Student: The surface this minibinder covers on its target, a DUF2620 domain-containing protein from Bacillales, combines a glycine-rich loop with hydrophobic patches on helices.

The target is: MIRIVIAGLQKDRIAKCVVAAGGDRVEATVTTDMDGAKKVKNGQADYYIGACNSGGGAALSIAIGLLGYGRCATVAKSGSKPDAQNIEALVSKGTIAFGIAEESIETAVAFIMDSLLKKHAT

The starting binder is: SDNDPVTKEEVRELFKGMKKILNAEMDKVLEKYPGLKDDFDELRREIEGLEELVIENKDEMFENVGELRKFIREAKQVYLDAIKAIVEKYLANQ

Computed backbone of the complex, before any changes:
Amino acid sequence: MIRIVIAGLQKDRIAKCVVAAGGDRVEATVTTDMDGAKKVKNGQADYYIGACNSGGGAALSIAIGLLGYGRCATVAKSGSKPDAQNIEALVSKGTIAFGIAEESIETAVAFIMDSLLKKHAT
Amino acid sequence: SDNDPVTKEEVRELFKGMKKILNAEMDKVLEKYPGLKDDFDELRREIEGLEELVIENKDEMFENVGELRKFIREAKQVYLDAIKAIVEKYLANQ
Repeated sequence: MIRIVIAGLQKDRIAKCVVAAGGDRVEATVTTDMDGAKKVKNGQADYYIGACNSGGGAALSIAIGLLGYGRCATVAKSGSKPDAQNIEALVSKGTIAFGIAEESIETAVAFIMDSLLKKHAT
Repeated sequence: SDNDPVTKEEVRELFKGMKKILNAEMDKVLEKYPGLKDDFDELRREIEGLEELVIENKDEMFENVGELRKFIREAKQVYLDAIKAIVEKYLANQ
């Protein structure tokens, strides 16, 4: 069971994408930036996904403050398309908090979930 | 000093400095690209919300002023990158 907290903008849209990709293998929790980051910090969730206008902003900033800069990344900046290989590399090196631009939610979440499901296979 | 406990006043002061830098950058961009006003107004509202969230949670987030200063530097960079990305998106859609 992969436990994912969802914060920032467009939370329901992100949650739909997470559940669609992960099915019974994921537990998606829609929450606030602070609560979501605290849950990951305390081991009550495994990953944090937050959207904002440009792939950064308040959701990612709170995650950085609580989880550390090296465990957080923007995976889809405004004006750029998400890159599946880059996202897989970030997951492989231990990224647990992902900032997403609103315009790229469906594609970015699909790539994040594909990488997480592969990492946590059996 | 960096080892001092975080006060509401220190959070306000450090955010004031950060906002001064970010607002100056956004204002400079708006002289060239006035069509970005709504995007930057939304970004400014997000920064105000972040400040209030930090004020409410300062004692849980930071053991001392040094940790707050580190957070402010990192948050400033997140928002500088956001400004750049917003400009790049705007120019790509011209």

How should I read the results?

Tutor: Every structure and binding effect here is computed rather than measured. Each trial alters the best design so far and is compared with it.

Student: Binder Ala82, in helix 3, only grazes target Ser54. What does Ala82 to Leu do?

Tutor: Predicted affinity is about the same, so alanine stays. Leucine rests against target Ser54 and Gly55, but binder Val78 loses target Gly56, perhaps an even trade.

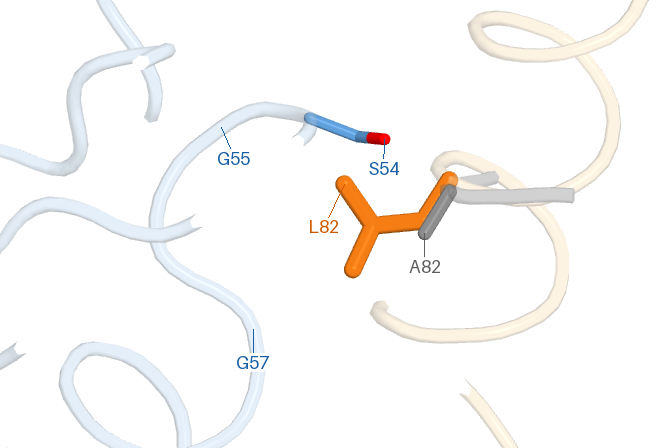
Ala82 to Leu near Ser54, Gly55 and Gly57, with the old side chain gray, the new one orange and target residues blue. These views use one predicted model apiece and draw its polar contacts as dashes; a bond that most other predictions lack is treated as absent in the text.

Student: In the same helix, Glu74 lies against target Ile64 and Tyr69. What about Glu74 to Gln?

Tutor: The design is predicted to bind more tightly, and the change is kept. Glutamine retains both partners, while binder Met61 gains target Gly65 and Leu66. A neutral amide may suit this hydrophobic patch better than a charge.

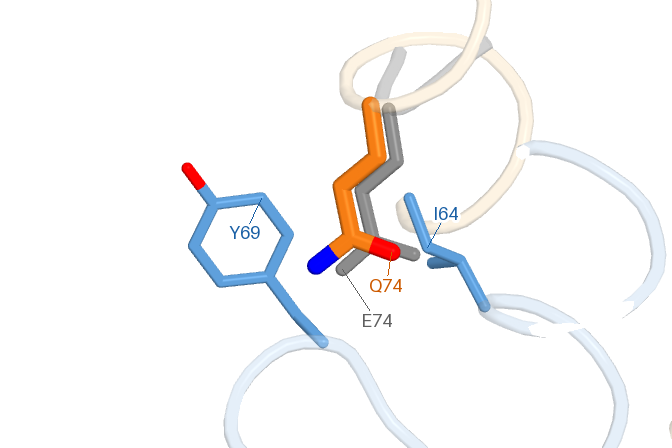
Glu74 to Gln beside target Ile64 and Tyr69.

Student: And Leu53 to Thr, in helix 2, where leucine touches target Ile62?

Tutor: Predicted affinity rises sharply, so threonine is carried forward. It still touches Ile62, and binder Met61 gives up its new contacts. A smaller residue might let the helix settle better, though the contacts don't explain so large a gain.

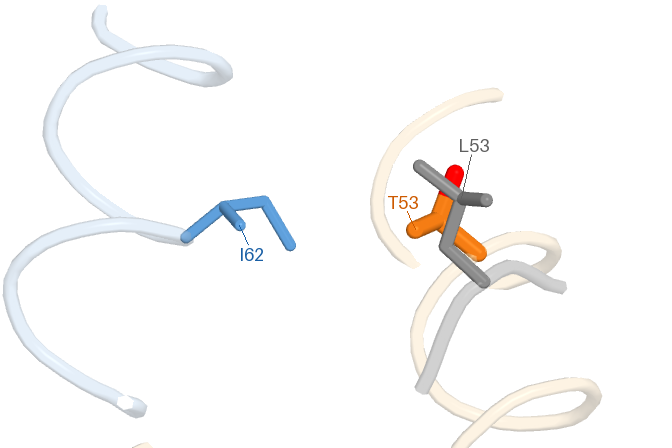
Leu53 to Thr beside target Ile62.

Student: Binder Ala82 now has no steady partner. How does Ala82 to Glu fare?

Tutor: Predicted affinity falls, and alanine remains. Glutamate meets target Gly56 without a hydrogen bond, so in this setting its charge may lose water with nothing in return.

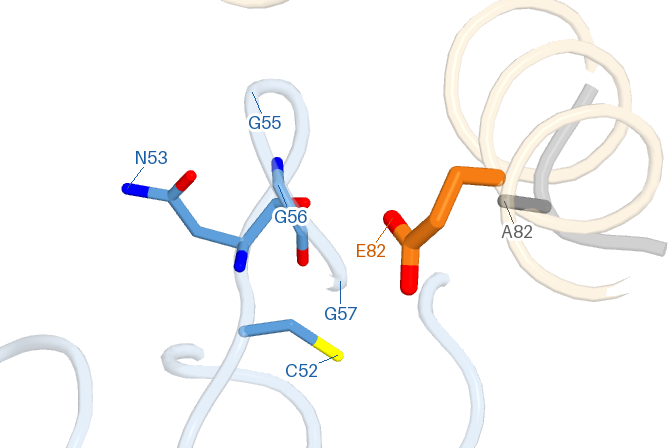
Ala82 to Glu near target Asn53, Gly55, Gly56 and Gly57.

Student: Phe71, in helix 3, covers target Ser61 and Gly65. What follows from Phe71 to Val?

Tutor: That variant is predicted to bind much more weakly and is dropped. Valine reaches only Gly65, and binder Glu42 loses its hydrogen bond to target Asn53. Valine is probably too short to span this patch.

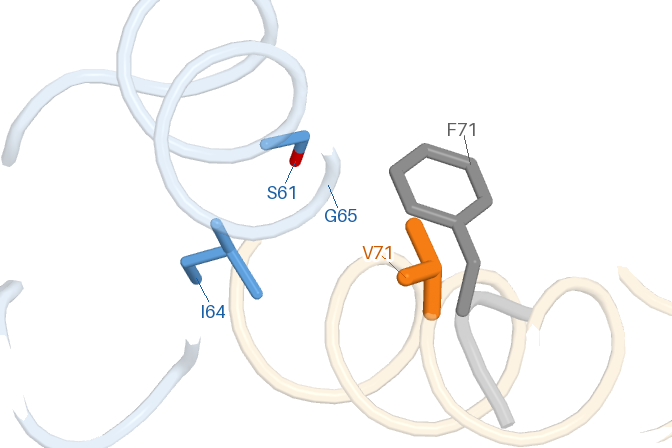
Phe71 to Val near target Ser61, Ile64 and Gly65.

Student: Met61, in helix 2, contacts target Met34 and Ile62. What about Met61 to Leu?

Tutor: Methionine stays, because predicted affinity falls steeply. Leucine keeps Met34 but trades Ile62 for target Leu66. Its branched shape may fit less well than flexible methionine.

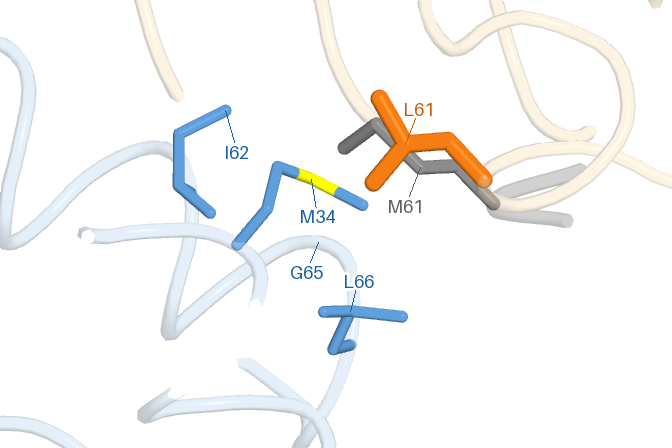
Met61 to Leu among target Met34, Ile62 and Leu66.

Student: Glu46, also in helix 2, touches target Cys52 and Ala58 and hydrogen-bonds to the Ala58 backbone. What does Glu46 to Ile do?

Tutor: Predicted affinity falls greatly, and the change is discarded. No reliable bound arrangement emerges, so new contacts are unknown. Isoleucine's side chain cannot hydrogen-bond, which is a plausible cause.

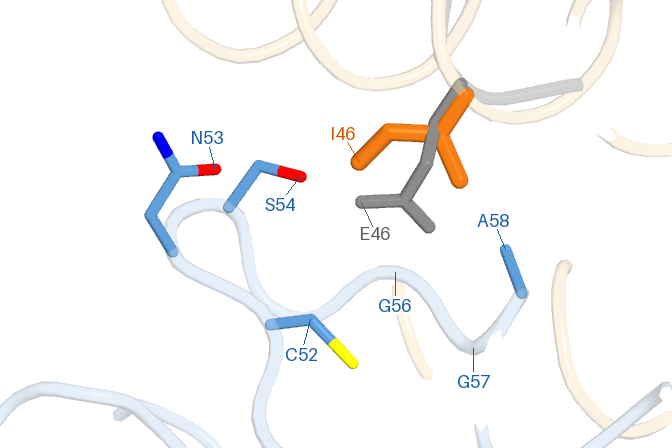
Glu46 to Ile, laid onto the earlier design's pose, near target Cys52, Gly57 and Ala58.

Student: Tyr79, in helix 3, also bonds to that backbone and lies on target Gly57. And Tyr79 to Arg?

Tutor: It is predicted to bind far more weakly, so tyrosine stays. Arginine touches Ala58 and bonds to target Ser61, but loses Gly57 and the backbone bond. A flat ring probably covers glycine better.

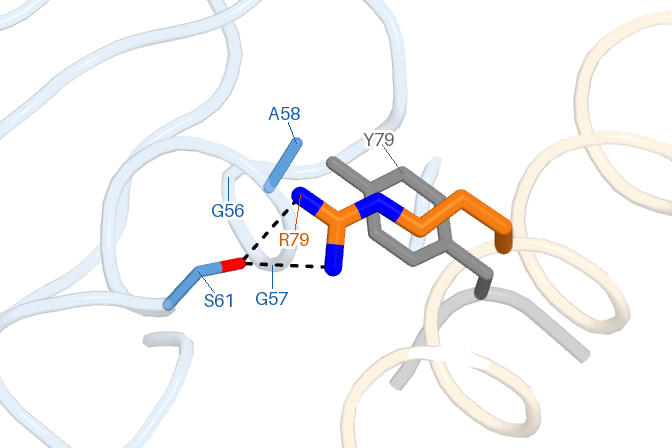
Tyr79 to Arg near target Gly57, Ala58 and Ser61.

Student: Starting from those same tyrosine contacts, what about Tyr79 to Leu?

Tutor: Again predicted affinity falls sharply, and the change is dropped. Leucine keeps target Gly57 without the hydrogen bond. The missing ring or the missing hydroxyl could be responsible.

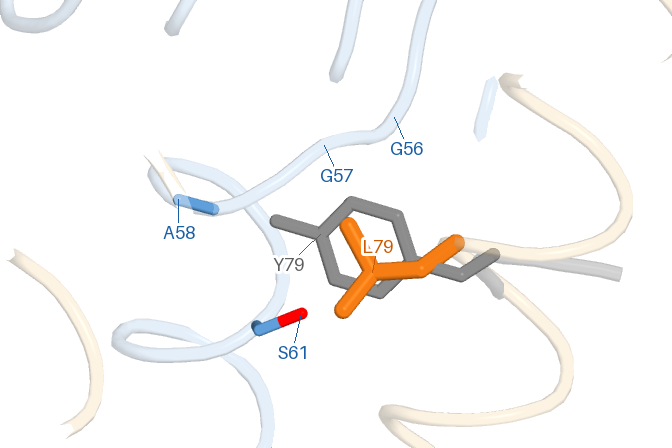
Tyr79 to Leu near target Gly57, Ala58 and Ser61.

Student: Suppose Met61 to Val, Phe71 to Tyr and Tyr79 to Leu come together. On the target, methionine touches Met34 and Ile62, phenylalanine Ser61 and Gly65, and tyrosine Gly57 and Ala58.

Tutor: The combination is predicted to bind much more weakly, and none is kept. Its placement is uncertain. Leu79 is unfavorable alone and may contribute, but the effects cannot be separated.

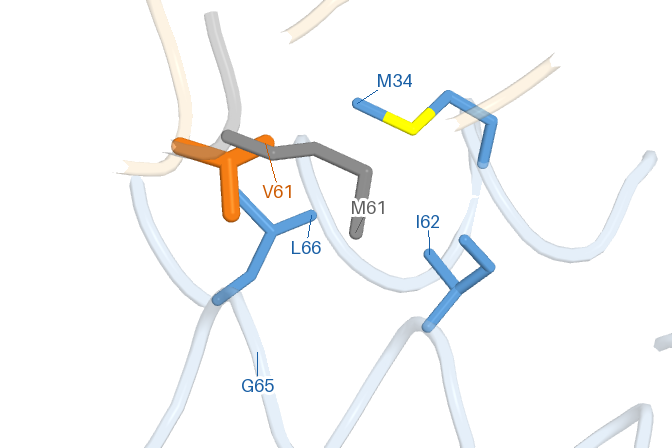
Met61 to Val near target Met34, Ile62 and Leu66.

Student: Take Phe71 to Trp, Tyr79 to Phe and Ala82 to Glu. The two rings start with those same partners, and alanine with none.

Tutor: Predicted affinity rises, making this the best design so far. Trp71 contacts target Ser61 and Ile64 and bonds to the Ser61 backbone. Phe79 keeps target Gly57, while Glu82 bonds to the backbone of target Ser54 and Gly57. Those bonds may explain why glutamate is tolerated now, but no single change can take the credit.

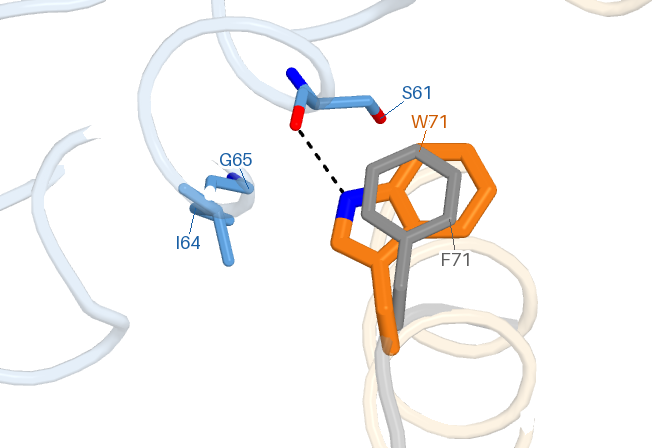
Phe71 to Trp near target Ser61, Ile64 and Gly65.

Student: With tryptophan on target Ser61 and Ile64, what does Trp71 to Tyr do?

Tutor: There is a large fall in predicted affinity, so tryptophan stays. Tyrosine preserves the backbone bond but touches target Gly65 instead of Ile64, suggesting that the broader ring's hydrophobic contact matters.

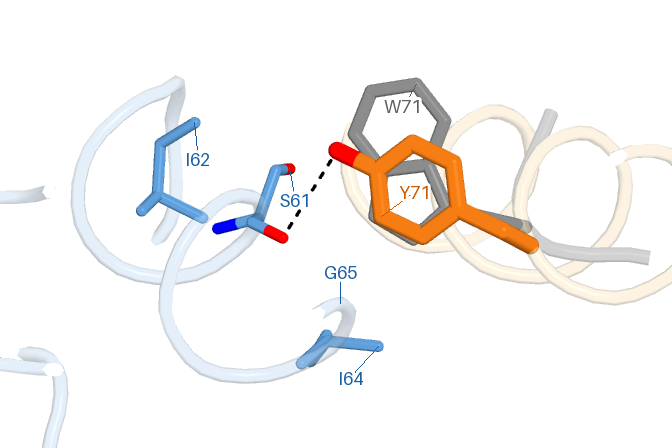
Trp71 to Tyr near target Ser61, Ile64 and Gly65.

Student: Lys89, in helix 3, forms a salt bridge with target Glu103. And Lys89 to Thr?

Tutor: Predicted affinity hardly moves, and lysine is retained. Threonine hydrogen-bonds to target Ser78 and the Gly79 backbone, possibly offsetting the lost bridge.

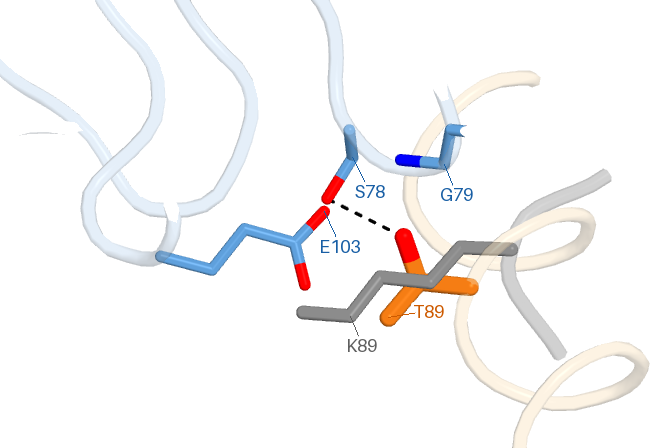
Lys89 to Thr near target Ser78, Gly79 and Glu103.

Student: What of Glu46 to Trp, Trp71 to Arg and Ala85 to Asn together? On the target, glutamate meets Gly57 and Ala58, tryptophan Ser61 and Ile64, and the helix 3 alanine Ser78.

Tutor: This design is predicted to bind far more weakly and is set aside. It has no dependable pose. Replacing two side chains that bond to the target's backbone may be costly, though no change is isolated.

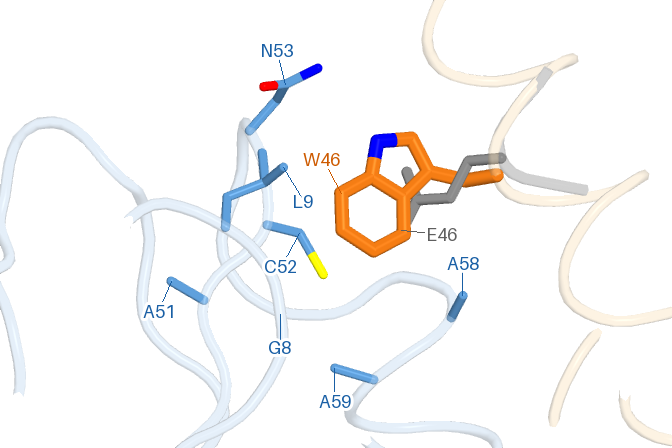
Glu46 to Trp, laid onto the earlier design's pose, near target Leu9, Cys52, Asn53 and Ala58.

Student: Binder Leu43, in helix 2, makes no lasting target contact. How about Leu43 to Lys?

Tutor: It is predicted to bind more tightly, and lysine is kept. Its long, polar side chain hydrogen-bonds to target Ser54, which may outweigh binder Glu42 now sitting near the like charge of target Glu102.

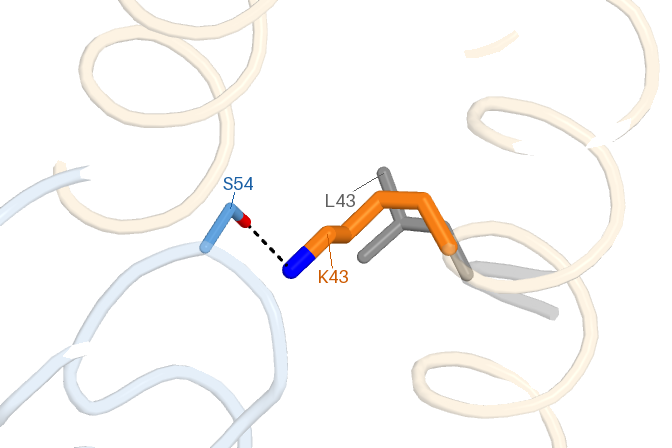
Leu43 to Lys beside target Ser54.

Student: Binder Glu46 touches target Cys52 and Ala58, still with its backbone bond. What does Glu46 to Leu do?

Tutor: Predicted affinity falls heavily, so glutamate stays. Leucine only brushes target Asn53 and Ala58. As with isoleucine, the lost hydrogen bond is a likely reason.

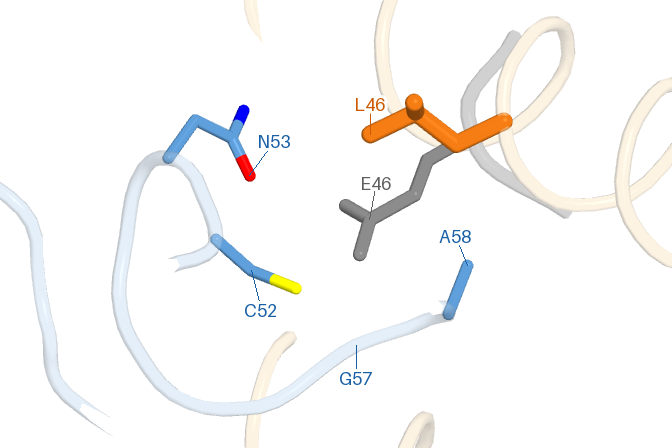
Glu46 to Leu near target Cys52, Asn53 and Ala58.

Student: Which design comes out best overall?

Tutor: The one carrying Lys43, Thr53, Trp71, Gln74, Phe79 and Glu82. It is predicted to bind far more tightly than the start, with a confidently modelled interface.

Its sequence is: SDNDPVTKEEVRELFKGMKKILNAEMDKVLEKYPGLKDDFDEKRREIEGLEETVIENKDEMFENVGELRKWIRQAKQVFLDEIKAIVEKYLANQ

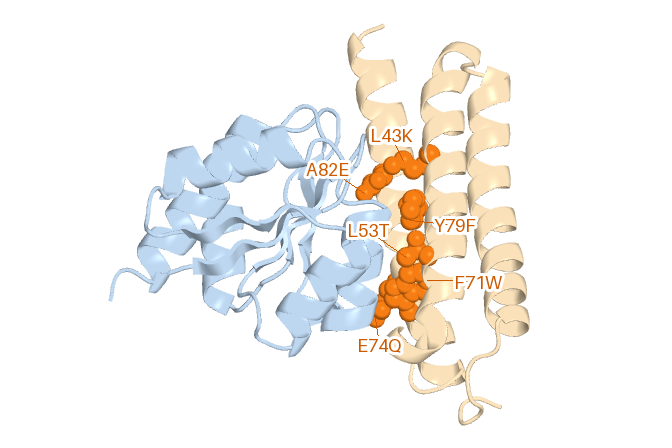
The final complex, with the target pale blue, the binder pale orange and side chains that differ from the start as orange spheres.

Student: What does this target want from a binder?

Tutor: Around the target's glycine-rich loop, the predictions favor hydrogen bonds: binder Glu46 to the Ala58 backbone, and Lys43 to Ser54. Binder Glu82 joins them, but is favored only as part of the set with Trp71 and Phe79.

For packing, they favor a broad ring at binder position 71, an aromatic ring at 79, flexible methionine at 61, small threonine at 53 and neutral glutamine at 74. Position 89 accepts lysine or threonine. They disfavor hydrophobic replacements at 46, leucine at 61, valine or tyrosine at 71, and leucine or arginine at 79.